Scientist: The target is a RidA family protein from Flavobacterium: MDLKAQTIATFQNLERQLQNCNATFKDVVKMNTYIVNFNPEMDLPIFRKVRKHFLGNENYPASTLVGIQSLGRKEWLIEIEAIAVVQ

The starting nanobody, numbered sequentially along the chain, is: DVQLVESGGGLVQAGGSLRVSCAASGRTSRLLEMGWFRQAPGKEREFVAAIHWLLESTYYADSVKGRFTISRDSAKNTVYLQMNSLKPEDTAVYYCAASKLFLMGNTPRAGLWQYWGQGTQVTVSS

Co-folded model of the target and the binder:
Amino acid sequence: MDLKAQTIATFQNLERQLQNCNATFKDVVKMNTYIVNFNPEMDLPIFRKVRKHFLGNENYPASTLVGIQSLGRKEWLIEIEAIAVVQ
Amino acid sequence: DVQLVESGGGLVQAGGSLRVSCAASGRTSRLLEMGWFRQAPGKEREFVAAIHWLLESTYYADSVKGRFTISRDSAKNTVYLQMNSLKPEDTAVYYCAASKLFLMGNTPRAGLWQYWGQGTQVTVSS
Repeated sequence: MDLKAQTIATFQNLERQLQNCNATFKDVVKMNTYIVNFNPEMDLPIFRKVRKHFLGNENYPASTLVGIQSLGRKEWLIEIEAIAVVQ
Repeated sequence: DVQLVESGGGLVQAGGSLRVSCAASGRTSRLLEMGWFRQAPGKEREFVAAIHWLLESTYYADSVKGRFTISRDSAKNTVYLQMNSLKPEDTAVYYCAASKLFLMGNTPRAGLWQYWGQGTQVTVSS
């Protein structure tokens, strides 16, 4: 799977994890994104398009996106972690 | 939530062509996949073709590769299946399906699709 497919799958998995805690993306206050061998010109448009699909156009959480050399498996290109605040 | 309406089915002679369409309405903003399944009398519903909204990738059952083309009109939330070189064994009810989930390698599995149309009959005569 390429970066776009992995990004879609990653957001889908994060949404499932939020739902398990009775939360949604609207409850997320911090998001960290790690992209292997990050190329802003190529990768940011991909990431932003997928983020818009799941989170919409506004009120994004505090966000950090950094490039890294590798993740826990060679085939992984992206990882996203989030902190949500719920009642 | 999401409603799917098929149109364009009918009777066509073998070797001919037909285009069916599926319009999605309702809460469609989170749709990720749309596709087509078909069911002949006495047979299980089988996968035909699918298109992914964000990836813009297409998938086809082996039995239709090279003859059928799936496409979309994003402005109208509509998916088309152009069926060329039709054979009598293509005769079936064609169902539109949609999902808000990325199905990955499980696209042919009908049980994982969330929304279904009522179907449109395609009949191919000799």

Colleague: All structures and outcomes here are computed predictions, not measurements of binding.

Scientist: What does the nanobody mutation F102->Y in CDR3 do? The phenylalanine lies against target M1, A5, I8 and A9, and its backbone hydrogen-bonds to Q12.

Colleague: It is predicted to be neutral, so the parent sequence stays. Tyrosine keeps A5, I8 and the hydrogen bond but loses M1 and A9. The shared aromatic ring probably preserves what matters.

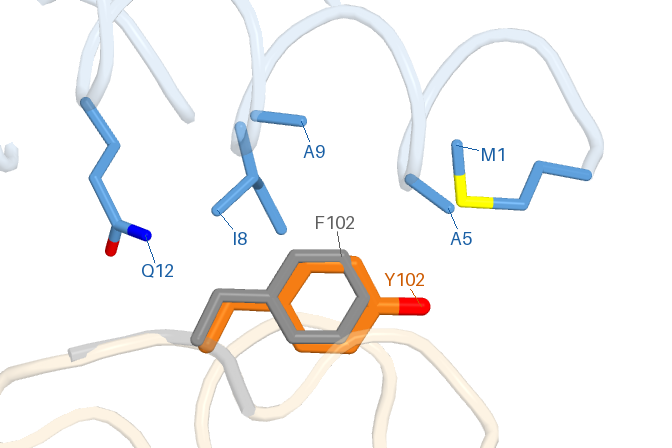
F102->Y beside target M1, A5, I8, A9 and Q12, with the old side chain gray, the new one orange and target residues blue. In every panel, a dashed line is a polar contact in that particular model; the text goes by what most predictions agree on, which may be fewer bonds.

Scientist: And F102->L, at that same site?

Colleague: The modelled interface deteriorates, and the mutant has no reliable placement. Leucine is hydrophobic too, but may cover this helix face less well than a flat ring.

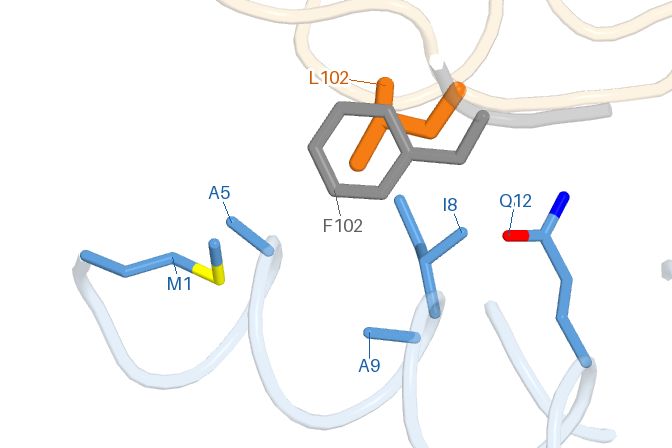
F102->L with target M1, A5, I8, A9 and Q12.

Scientist: Next door, L101 rests against target Q12. What about L101->V?

Colleague: The prediction is essentially unchanged, and we keep leucine. The shorter valine only grazes Q12, so close contact there seems dispensable.

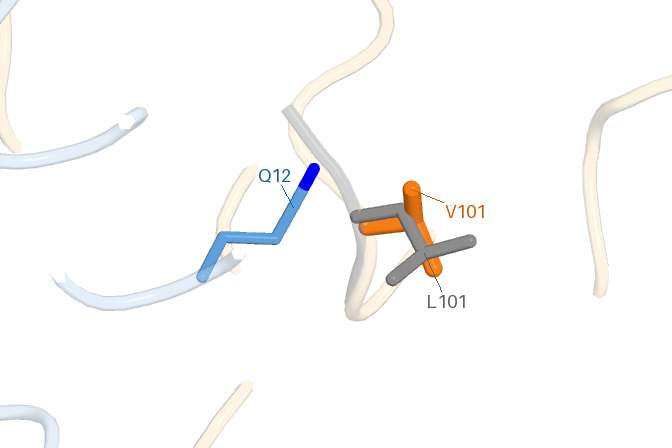
L101->V near target Q12.

Scientist: Suppose we pair H52->F in CDR2 with F102->G. The histidine just brushes target I8, while F102 covers the patch around A5 and I8.

Colleague: That pair is predicted to be deleterious and yields no dependable pose. Losing the ring at 102 is a plausible cause, though the added bulk at 52 could contribute.

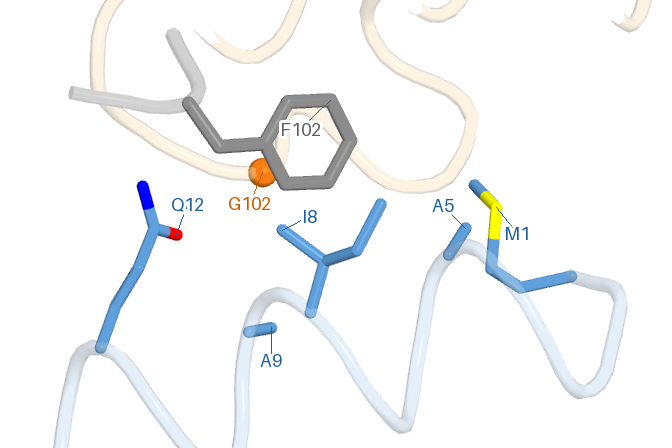
F102->G with target M1, A5, I8, A9 and Q12.

Scientist: In CDR1, L31 makes only glancing contact with target H53. How does L31->N fare?

Colleague: The modelled interface deteriorates, leaving the binding mode uncertain. So faint a contact doesn't explain this; perhaps leucine helps shape the loop.

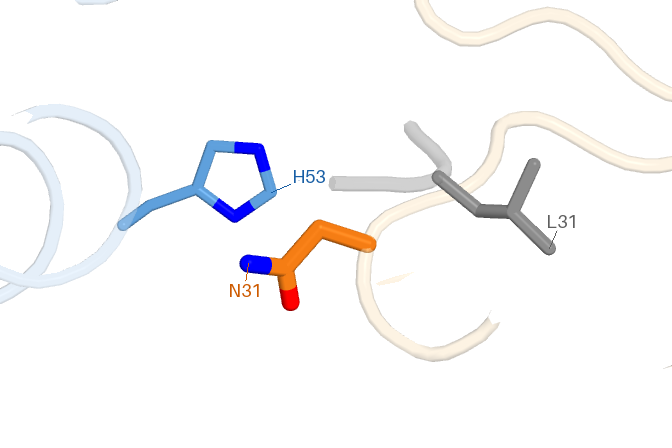
L31->N near target H53, with the mutant laid onto the parent's pose.

Scientist: S29, in the same loop, also skims target H53. What happens with S29->R?

Colleague: The modelled interface improves, and this mutant becomes the parent sequence. Arginine hydrogen-bonds to the backbone of target H53. Its long side chain can probably reach a carbonyl at the helix end that serine cannot.

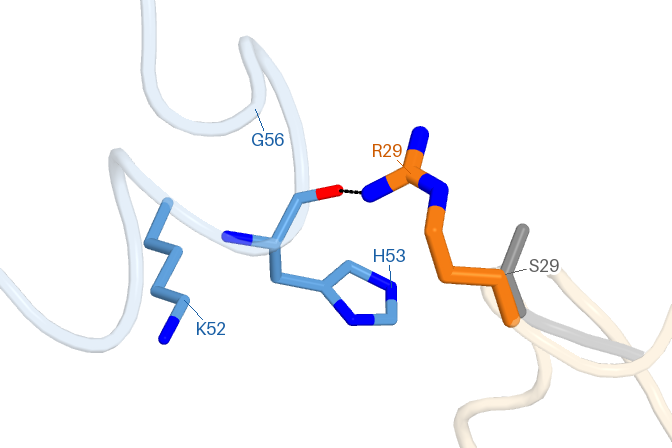
S29->R with target K52, H53 and G56.

Scientist: Now take W53->L in CDR2 together with F102->Y. The tryptophan has no consistent target contact, and F102 still sits against target M1, A5, I8 and A9.

Colleague: Together they are predicted to be beneficial, and both carry forward. Nanobody L53 makes no lasting contact either, while Y102 touches target A5, I8 and A9 and keeps the backbone bond to Q12. F102->Y alone was neutral earlier, which hints at an indirect effect of W53->L, but that mutation is never tested alone.

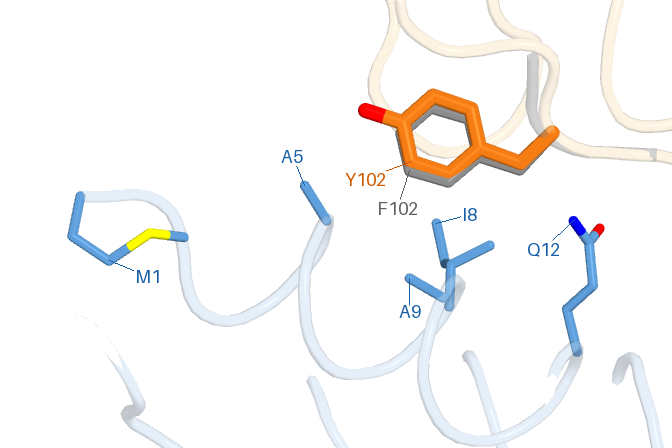
F102->Y with target M1, A5, I8, A9 and Q12.

Scientist: What of L54->M? This CDR2 leucine meets target I8, K49 and H53, with a backbone hydrogen bond to K4.

Colleague: It improves the modelled interface and joins the parent sequence. Methionine retains the hydrogen bond, I8 and H53, gives up K49, and now nestles against K4 and V50. A flexible, unbranched hydrophobic chain may fit better between the two target helices.

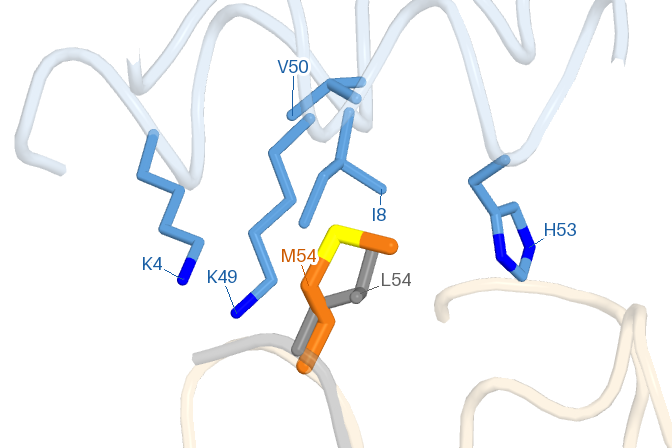
L54->M among target K4, I8, K49, V50 and H53.

Scientist: Consider R30->W with L55->F. R30 forms a salt bridge with target E15, hydrogen-bonds through its backbone to H53, and leans on H53 and F54. L55 contacts target K4, A5 and I8.

Colleague: The pair is predicted to be strongly deleterious, with no trustworthy pose. Tryptophan cannot supply the salt bridge, and phenylalanine may crowd the leucine's site. Either or both could be responsible.

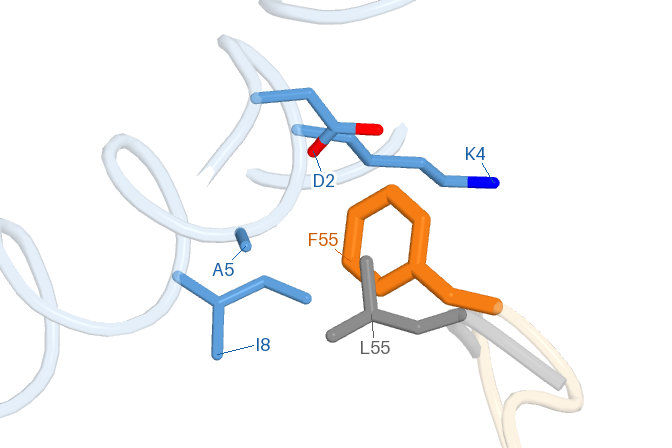
L55->F near target D2, K4, A5 and I8, with the mutant laid onto the parent's pose.

Scientist: Back at nanobody H52, with its light touch on target I8, what does H52->N do?

Colleague: The modelled interface improves, so N52 enters the parent sequence. Asparagine has no persistent target contact, so the contacts don't explain the gain. A smaller polar residue might help CDR2 settle.

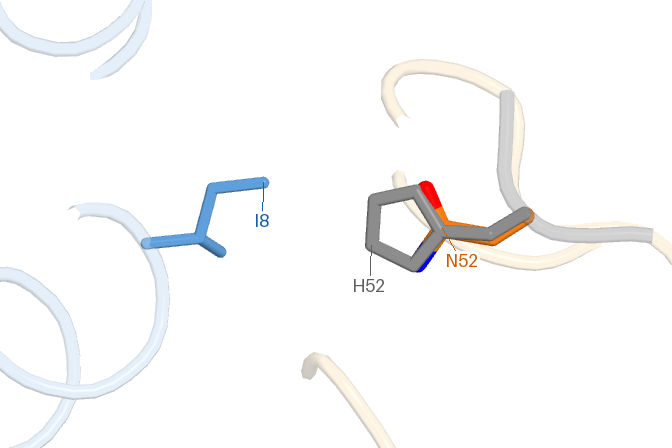
H52->N near target I8.

Scientist: And Y102->I? The tyrosine covers target A5, I8 and A9 and bonds through its backbone to Q12.

Colleague: Here the modelled interface deteriorates sharply, and no convincing pose emerges. As with leucine, a branched aliphatic side chain seems a poor substitute for the ring.

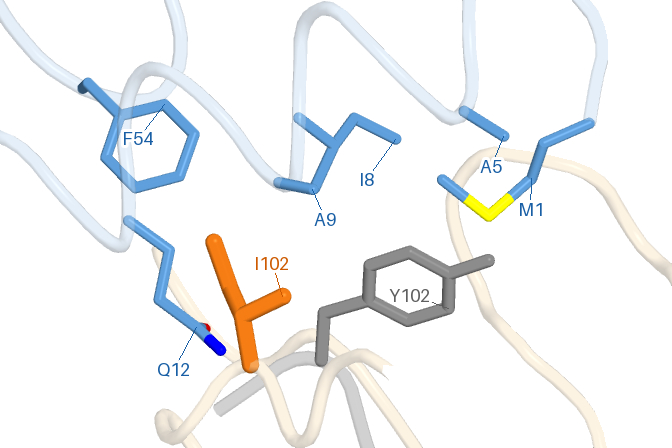
Y102->I near target A5, I8, A9 and Q12, with the mutant laid onto the parent's pose.

Scientist: How about L55->G, where the leucine lies along target K4, A5 and I8?

Colleague: That is predicted to be highly deleterious, and the nanobody can't be placed with confidence. Glycine removes the hydrophobic side chain and may also loosen the loop. This single mutation suggests that L55 is an anchor.

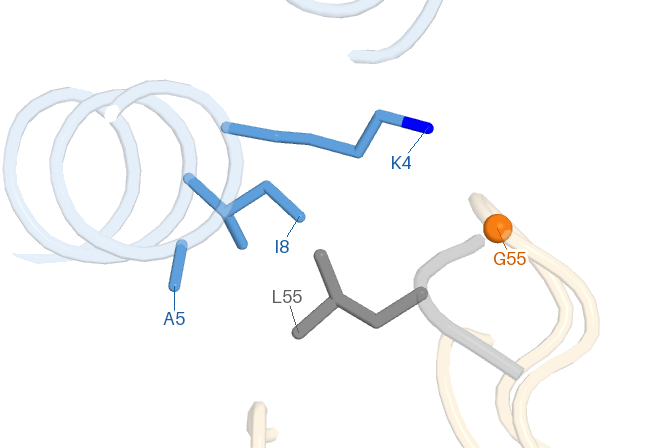
L55->G with target K4, A5 and I8.

Scientist: What if R30->M comes with L101->Y? R30 pairs with target E15 and contacts H53 and F54, while L101 touches Q12.

Colleague: The modelled interface deteriorates badly, and the pose is unresolved. Methionine keeps much of arginine's length but lacks its charge, so the lost salt bridge is a likely factor. Tyrosine could also be too large at 101, and we can't separate the two.

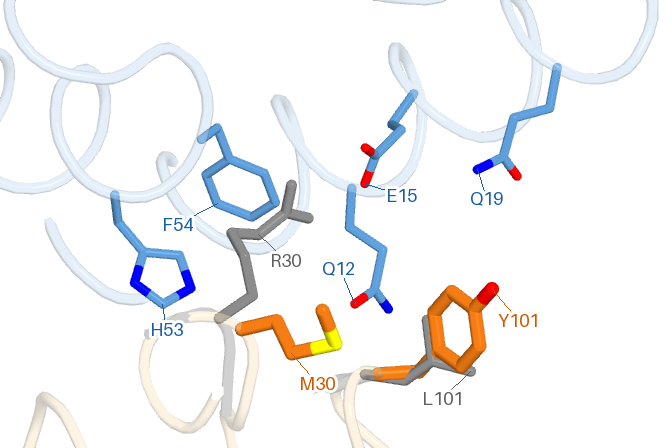
R30->M and L101->Y near target Q12, E15, H53 and F54, with the mutant laid onto the parent's pose.

Scientist: What does Y102->S do to the site over target A5, I8 and A9?

Colleague: It is predicted to be strongly deleterious. Serine keeps the backbone hydrogen bond to target Q12 but loses all three nonpolar contacts. Apparently that bond and a hydroxyl cannot make up for the ring.

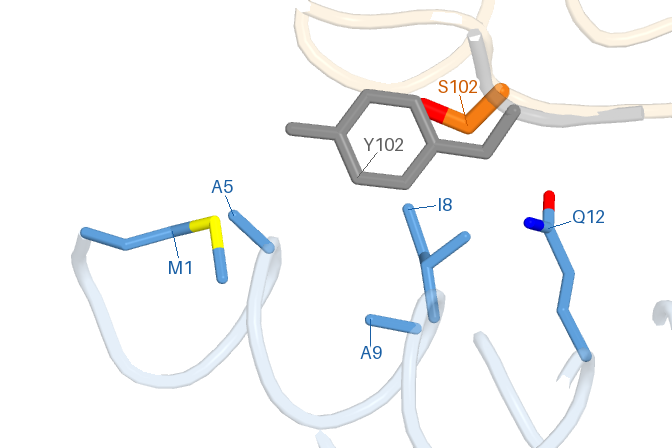
Y102->S with target M1, A5, I8, A9 and Q12.

Scientist: Take R29->L with L55->F. In this parent sequence, R29 hydrogen-bonds to the backbone of target K52 and H53, and L55 contacts K4, A5 and I8.

Colleague: The modelled interface deteriorates greatly. L29 loses those bonds and merely grazes target H53, while F55 keeps K4 and I8 but trades A5 for K49. Nanobody M54 loses its hydrogen bond and packing with target K4 and meets K49, Y102 picks up K4, and R30 changes how it hydrogen-bonds to target H53. The nanobody seems to shift, though neither mutation can be blamed alone.

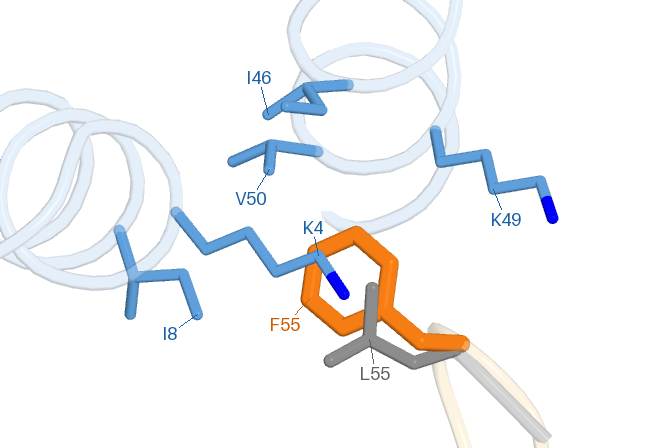
L55->F near target K4, I8, I46, K49 and V50, with the parent laid onto the mutant's pose.

Scientist: And Y102->R, replacing the ring that lies on target A5, I8 and A9?

Colleague: The prediction is that it is severely deleterious, with no credible pose. Arginine is large, but its charge and flexibility probably suit this nonpolar patch poorly.

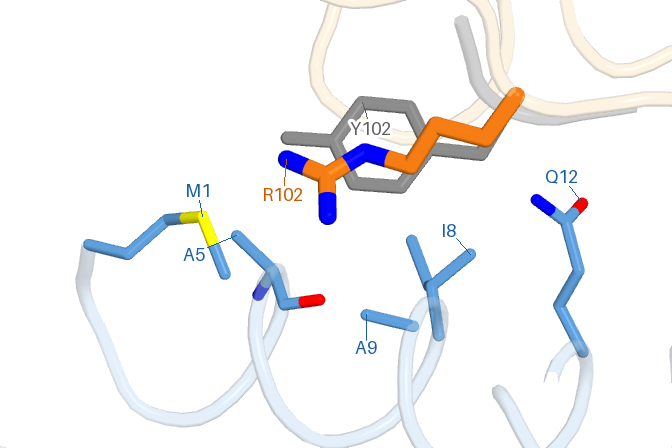
Y102->R near target A5, I8, A9 and Q12, with the mutant laid onto the parent's pose.

Scientist: Which design comes out best overall?

Colleague: The one carrying S29->R, H52->N, W53->L, L54->M and F102->Y. Its modelled interface is confident and greatly improved over the start: DVQLVESGGGLVQAGGSLRVSCAASGRTRRLLEMGWFRQAPGKEREFVAAINLMLESTYYADSVKGRFTISRDSAKNTVYLQMNSLKPEDTAVYYCAASKLYLMGNTPRAGLWQYWGQGTQVTVSS

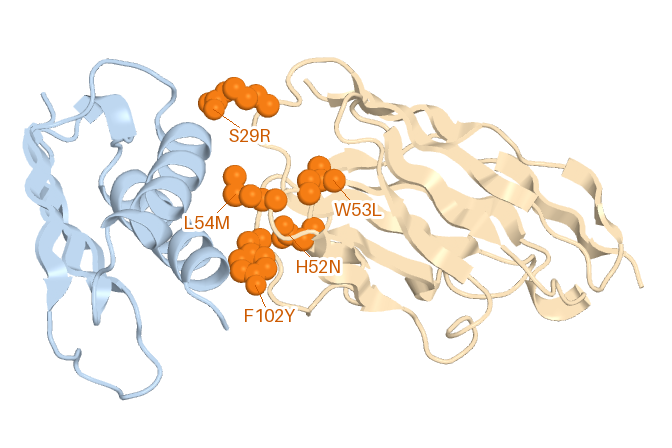
The final complex, with the target pale blue, the nanobody pale orange and side chains that differ from the start as orange spheres.

Scientist: So what does this target want from a binder?

Colleague: The predictions favor hydrophobic coverage of the helix face around target I8. That means an aromatic ring at nanobody 102, either phenylalanine or tyrosine, with its backbone bonded to target Q12. It also means leucine at 55 against target K4, A5 and I8, and methionine at 54 reaching toward V50 and H53.

In CDR1, they favor arginine at 29 for the backbone of target K52 and H53, and keeping leucine at 31. R30, paired with target E15, looks worth keeping too, although it is only ever changed alongside another residue. Position 101 tolerates valine as well as leucine. Away from direct contact, asparagine is favored at 52, and possibly leucine at 53.

They argue against aliphatic, small or charged replacements at 102, glycine at 55 and asparagine at 31. Phenylalanine at 55 is also suspect, though the evidence comes only from double mutants.